The target was the regulatory protein RecX from Eubacteriales.

Target sequence: MDYRYRRQRKASQSQDSREQETPESRLRRAKLKALRLLERSDRTESQLTDRLLRAGFEQEEAAAAVEYVKSFGYLDDERFVRNYLENGCGKKSRSLLAQELRYRAGASEELIQKVCGELEPADEKEMIRDFLEKKGYDRESCDEKQKRRLMSALLRRGFRTGDILSVMGEDIQDTP

Starting minibinder sequence: MVDLSNMKSLESLKEDLKFFLEEYAAEEEMYAGKGNDNDPFYREMKNYFKGQREEIEKALERLQ

Backbone model:
């Protein structure tokens, strides 16, 4: 009874859509918004849902739009996590990347751990070496001010102090 | 590791560790800042930098 009443009300509102948008029209707009957002960048389900809710769509509409784009493979959290970890390699520690995935991208802990287990272990000392090489670091010629700038940059990327100091103390050309 | 170096190298290591201690403490304070308490990312980053600061304190104790 109550369900039939609400259904009838929605149909009446649909007929007056020029003044108010119908639920069907709102869902169509939610789907279009989801597609446009994904065209600009890859996203997690959590990120897309949040963007749709902030755009003013109802929870049900956002959920339906997410399932719609997911059914076409346009939304794939495992792909997002894998790309994020692979693209971040050499720029940030894997631990920091995982925290960003969990707490900013909304990827599940289970998925992050699964993908991390499928990737080769991170060689964080090599990442530090690559960073320092790119910055032109030379242990013998680097002054203390530049050294501290590099140390600070590496620490903010989530690398561990012991690894930073170990690598910065190496002779990069001759280190086995 | 430090034993391969003279006393000047040990002082340099201590200076580097004290620099890291200051930087980690500053990051810890920044993520603990007012208004950040309810953001899970900021809470986890604060805990990460706190852990790094505590590791440096232990390392400095071992080098006394």
């Amino acid at each position: 009874m109550d369900y039939r009443y609400r259904r009838q009300r929605k149909a009446s509102q649909s007929q007056d859509s020029r003044e108010q948008e119908t639920p069907e029209s709102r869902l169509r707009r939610a789907k279009l918004k989801a597609l446009r957002l994904l065209e600009r960048s890859d996203r997690t389900e959590s990120q897309l849902t949040d963007r749709l809710l902030r755009a003013g769509f109802e929870q049900e509409e956002a959920a339906a739009a997410v399932e719609y784009v997911k059914s076409f493979g346009y939304l794939d959290d495992e792909r997002f996590v894998r790309n994020y970890l692979e693209n971040g390699c050499g720029k940030k520690s894997r631990s920091l990347l995982a925290q960003e995935l969990r707490y900013r991208a909304g990827a599940s802990e289970e998925l992050i751990q699964k993908v991390c287990g499928e990737l080769e272990p991170a060689d964080e000392k090599e990442m530090i070496r690559d960073f320092l090489e790119k910055k032109g670091y030379d242990r013998e010629s680097c002054d203390e001010k530049q050294k501290r700038r590099l140390m600070s940059a590496l620490l903010r990327r989530g690398f561990r102090t012991g690894d930073i100091l170990s690598v910065m103390g190496e002779d990069i050309q001759d280190t086995p | 590791m430090v034993d391969l170096s003279n006393m000047k190298s040990l002082e340099s290591l201590k200076e580097d560790l004290k620099f890291f201690l200051e930087e980690y403490a500053a990051e810890e304070e920044m993520y603990a800042g007012k208004g950040n308490d309810n953001d899970p990312f900021y809470r986890e980053m604060k805990n990460y930098f706190k852990g790094q600061r505590e590791e440096i304190e232990k390392a400095l104790e071992r080098l006394q």

All structures and outcomes were computed rather than measured, with each effect judged by how a modelled interface scored.

Round 1, F41D, ranked lower than the starting design. On the binder's second helix, Phe41 had rested against the target's Gln99, Glu100, Tyr103 and Arg104, whereas aspartate only grazed the last two. The binder shifted, losing the hydrogen bond from its Tyr24 to target Thr161 and the contact of its Met45 with target Leu96. A short, charged side chain probably could not cover the surface that the ring had.

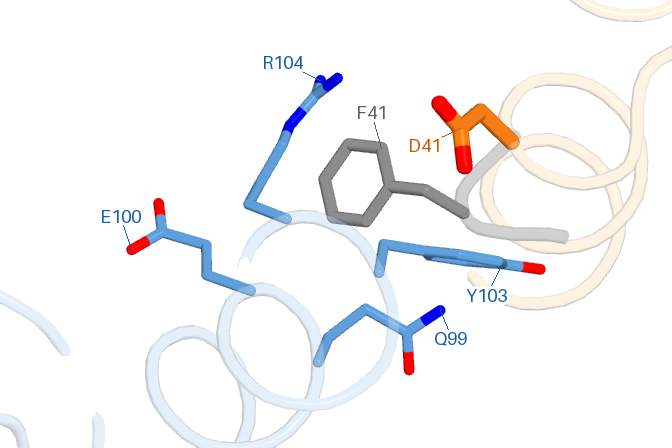
F41D beside target Gln99, Glu100, Tyr103 and Arg104, with the old side chain gray, the new one orange and target residues blue. Here and below, any dashes link polar atoms that lie close in one sampled model; the discussion ignores those that don't recur across predictions.

In round 2, E27D gave a predicted loss. Glu27, on the binder's first helix, had lain against target Arg156. The shorter aspartate formed a salt bridge with that arginine, but binder Met45 parted from target Leu96. The charge pair apparently did not make up for the lost packing.

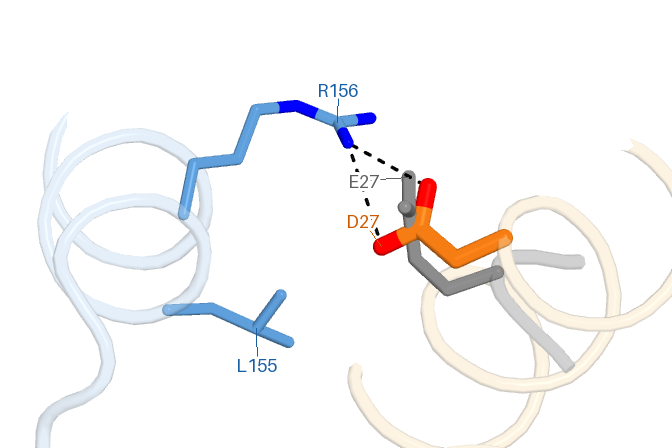
E27D with target Leu155 and Arg156.

Round 3 combined F19N+P40K+Y48H and ranked worse. Binder Phe19 had covered the target's Arg148, Met151 and Ser152, while asparagine found no lasting partner. Lys40 kept proline's contact with target Tyr103, and His48 touched target Gly158 without tyrosine's hydrogen bond to its backbone. The binder moved, gaining contacts through Ser9, Ser12 and Leu13 but losing the salt bridge from Asp16 to target Lys147. Removing the Phe19 ring was a plausible cause, though it was not tested alone.

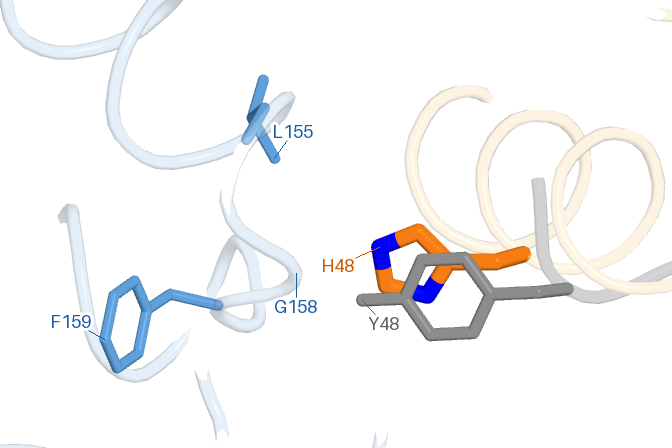
Y48H with target Leu155, Gly158 and Phe159.

L17F, in round 4, left the ranking essentially unchanged. On the first helix, binder Leu17 had only brushed target Thr161 and Leu165, and phenylalanine settled against both. The added contact brought no evident benefit, so leucine stayed.

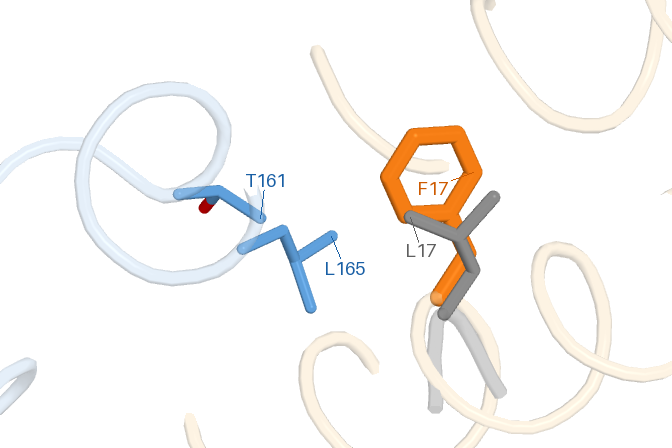
L17F with target Thr161 and Leu165.

Round 5, D16F+F19W+F41D, produced a large predicted loss. The variant could not be placed reliably, so its contacts were unknown. It removed the salt bridge between binder Asp16 and target Lys147, enlarged two side chains that had both touched target Met151, and repeated the unfavorable F41D. Crowding on the first helix may have compounded poorer packing on the second.

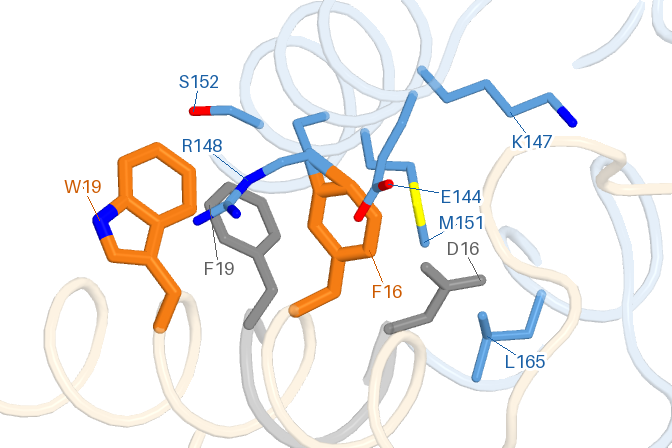
D16F and F19W with target Glu144, Lys147, Arg148, Met151, Ser152 and Leu165.

In round 6, L17I+E27K+Y42F was expected to reduce affinity. The binder's Ile17 and Phe42 made only glancing contact with target Leu165 and Arg104, respectively, much like their predecessors. Position 27 changed partners, leaving target Arg156 for Leu155. Repulsion between lysine and arginine could explain that move, although its share of the loss was not isolated.

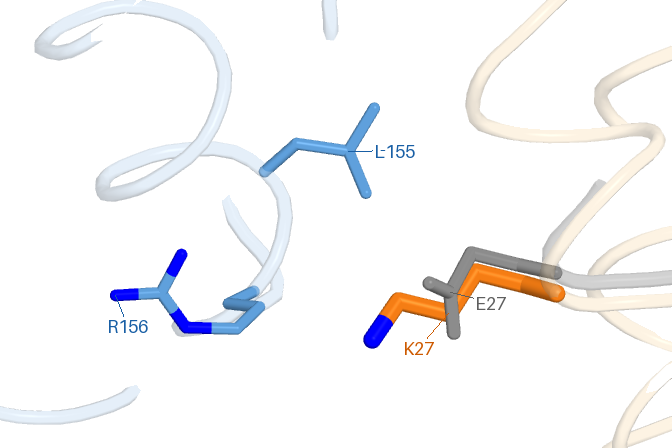
E27K with target Leu155 and Arg156.

Round 7, F20Y, ranked about level with the incumbent, still the starting design. Like Phe20, the binder's new tyrosine nestled among the target's Met151, Leu155, Thr161, Ile164 and Leu165. It added a hydrogen bond to the Met151 backbone, while binder Glu23 lost contact with target Leu155. The cost of placing a hydroxyl in this largely nonpolar patch may have offset the bond, and phenylalanine was retained.

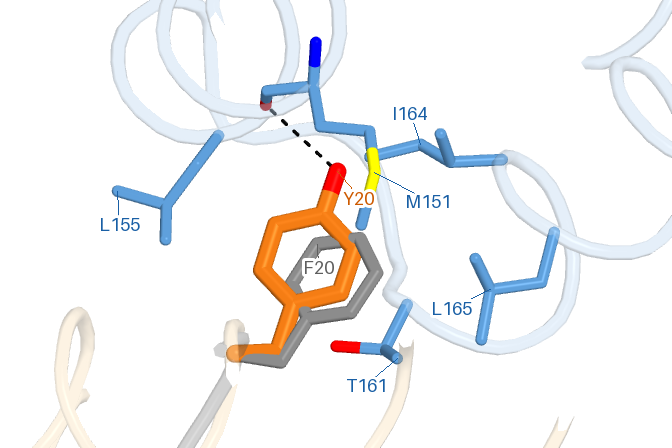
F20Y with target Met151, Leu155, Thr161, Ile164 and Leu165.

S12R+Y24W+F41M ranked far lower in round 8. No dependable binding arrangement emerged. In the incumbent, Ser12 had lacked a regular partner, but Tyr24 had leaned on target Leu155 and hydrogen-bonded to Thr161, and Phe41 had covered the patch around target Tyr103. Disturbing both aromatic sites could have been responsible, but this round could not separate the substitutions.

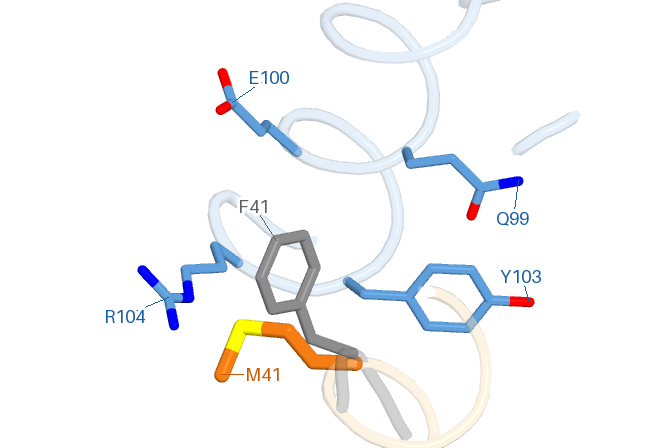
F41M, with the variant laid onto the earlier design's pose, beside target Gln99, Glu100, Tyr103 and Arg104.

Round 9, S12K, brought a predicted gain. Where serine, early in the binder's first helix, had made no consistent contact, lysine reached target Glu144 and formed a salt bridge. It also came near the target's positively charged Lys147 and Arg148, but the attraction seemed to outweigh that repulsion. This variant became the incumbent.

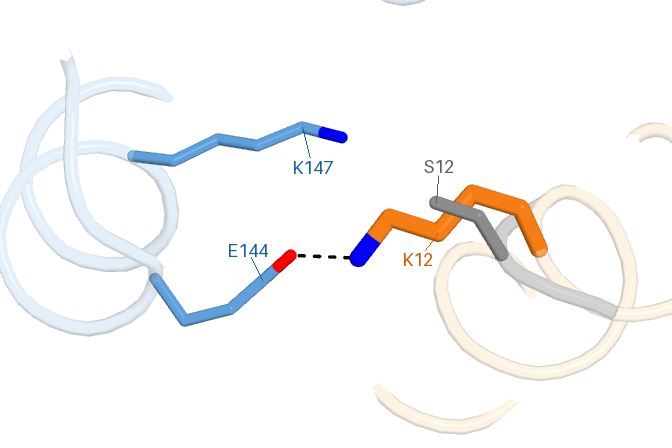
S12K with target Glu144 and Lys147.

In round 10, K12Y+E27Y+I56L ranked worse than the new incumbent. Binder Tyr12 gave up the salt bridge to target Glu144 and found no replacement. Tyr27 spread across target Leu155 and Arg156, while Leu56, on the second helix, lost isoleucine's contact with target Thr161. Given round 9, removing the lysine probably contributed.

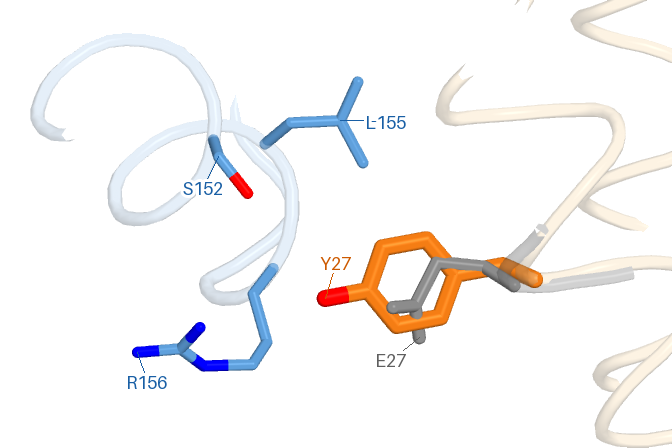
E27Y with target Ser152, Leu155 and Arg156.

Round 11 applied D16F+F19W+F41D to the Lys12 incumbent, and the predicted loss was again large. As in round 5, the binder's placement was too uncertain to assign contacts. Lys12 evidently could not compensate for changing the side chains that faced target Met151 and Tyr103 together.

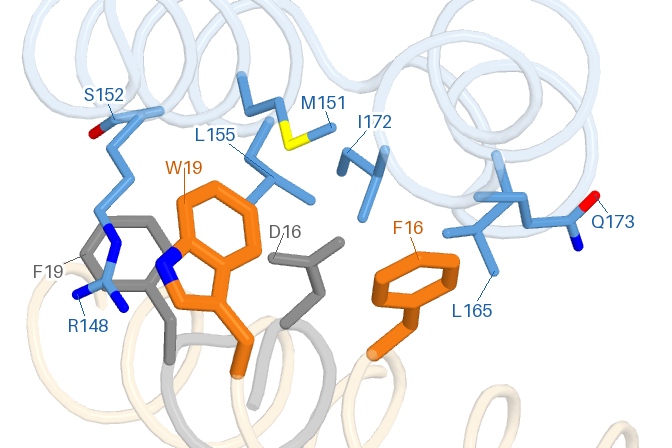
D16F and F19W with target Arg148, Met151, Ser152, Leu155 and Leu165.

M7Y, in round 12, was expected to enhance affinity. Met7, in a binder loop, had no stable partner, whereas tyrosine lay against target Gly169. Glycine leaves the backbone exposed, which may have suited a flat ring. Binder Lys12 also gained contact with target Glu170 and drew away from Lys147, and binder Phe41 regained target Gln99, although binder Asp16 lost its contacts with target Lys147 and Met151. The benefit may thus have been partly indirect. Tyr7 was carried forward with Lys12.

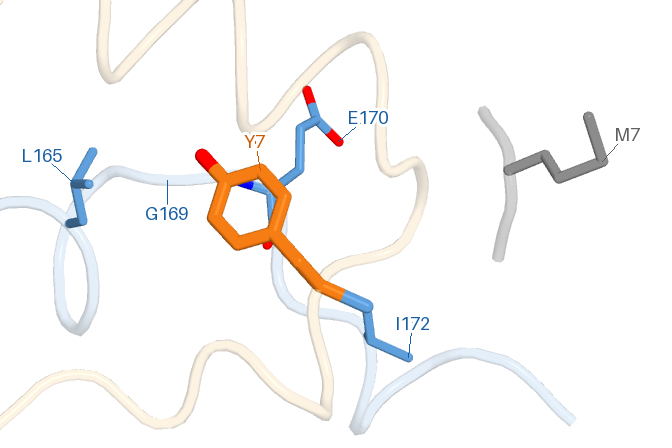
M7Y, with the old binder laid onto the new pose, beside target Leu165, Gly169, Glu170 and Ile172.

Round 13, V2I, made no appreciable difference to the ranking. Near the binder's N-terminus, Val2 had sat against target Gly162, which isoleucine only skimmed. This loop contact appeared to matter little, and valine stayed.

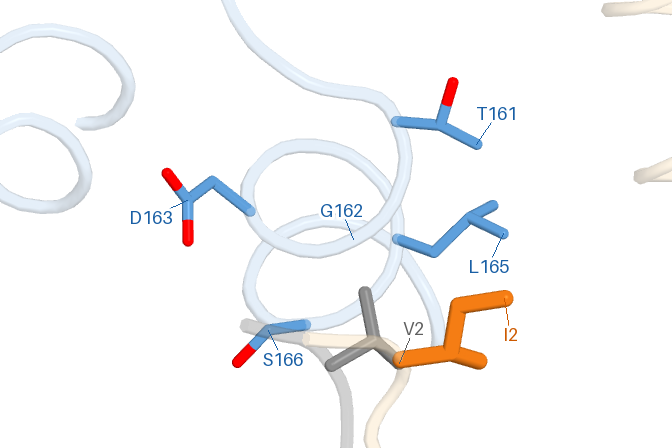
V2I with target Thr161, Gly162, Asp163, Leu165 and Ser166.

In round 14, Y24W ranked far worse. Binder Trp24 kept both the contact with target Leu155 and a hydrogen bond to Thr161, so the local contacts did not explain the drop. Elsewhere, the binder's Glu23, Pro40 and Phe41 lost touch with target Leu155, Tyr103 and Gln99, respectively. The larger ring may have disturbed the seating of both helices, and could also have contributed to the result of round 8.

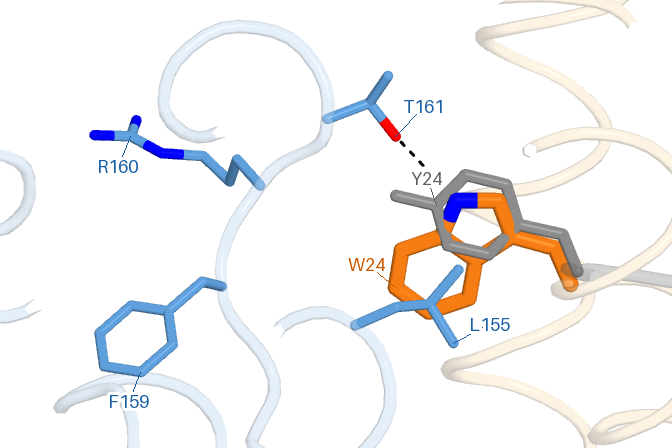
Y24W with target Leu155, Phe159, Arg160 and Thr161.

Round 15, D16L, roughly tied with the incumbent. By then binder Asp16 formed a salt bridge with target Arg148 and touched Leu165, but lay near the like-charged Glu144. Leucine made nonpolar contact with target Met151 and Leu165, and binder Phe49 reached target Leu155. Trading mixed electrostatics for hydrophobic packing seemed an even exchange, and aspartate was kept.

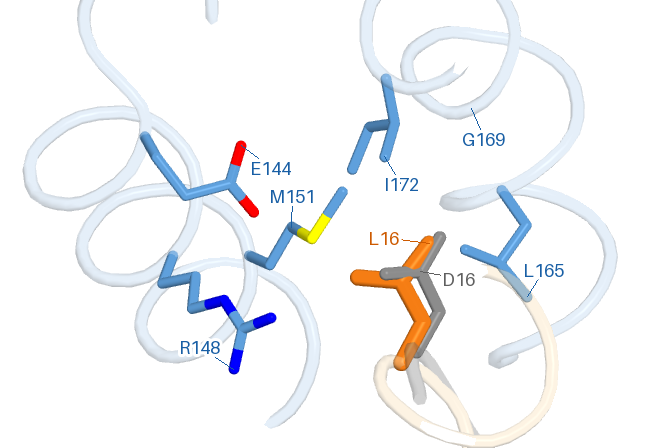
D16L with target Glu144, Arg148, Met151 and Leu165.

K34P+Q52F+I56V ranked higher in round 16. Binder position 34, in a loop, had no persistent target contact as either lysine or proline. On the second helix, Phe52 lay against target Arg160, where glutamine had merely grazed Thr161, and Val56 preserved isoleucine's contact with that threonine. Binder Tyr48 gained packing and a hydrogen bond with target Ser95. Meanwhile, the binder's Pro40 and Phe41 lost target Tyr103 and Gln99, respectively, and its Lys12 again approached target Lys147. Aromatic packing against arginine or a stiffer loop could have helped, but neither was isolated. All three substitutions were kept.

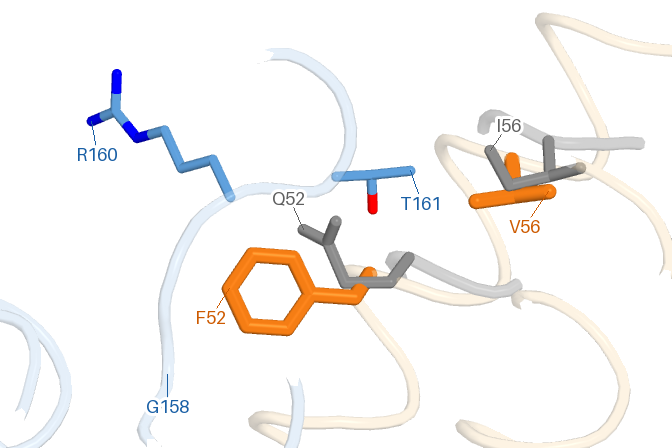
Q52F and I56V with target Gly158, Arg160 and Thr161.

The best design overall carried M7Y+S12K+K34P+Q52F+I56V. It ranked far better than the start, and its interface was predicted with confidence.

Final sequence: MVDLSNYKSLEKLKEDLKFFLEEYAAEEEMYAGPGNDNDPFYREMKNYFKGFREEVEKALERLQ

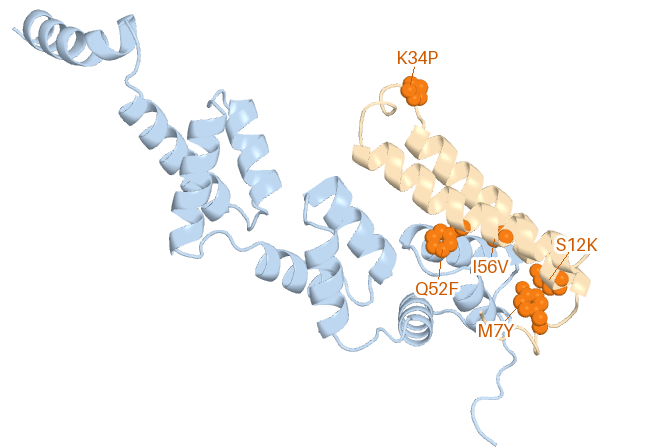
The final complex, with the target pale blue, the binder pale orange and side chains that differ from the start as orange spheres.

Against RecX, the predictions favored a binder whose first helix laid aromatic side chains across the target's Met151, Leu155, Thr161, Ile164 and Leu165. Phe19, Phe20 and Tyr24 formed that core, with tyrosine tolerated at position 20. Around it, binder Glu23 hydrogen-bonded to target Ser152, Glu27 lay along target Arg156, and position 16 accepted either aspartate or leucine. The individually supported additions were lysine at 12, facing target Glu144, and tyrosine at 7, over target Gly169.

On the second helix, the favored design placed Phe41 against target Tyr103 and its neighbors, Met45 on target Leu96, and Tyr48 in hydrogen bonds with the target's Ser93, Ser95 and the backbone of Leu96 and Gly158. Binder Phe49 and Phe52 met target Arg156 and Arg160, though Phe52 was supported only together with Pro34 and Val56. The predictions argued against tryptophan at 24 and aspartate at 27 or 41 and, less certainly because only combinations were tried, against replacing Phe19 or putting lysine or tyrosine at 27. On the whole they favored preserving the aromatic core and adding contacts at its edges.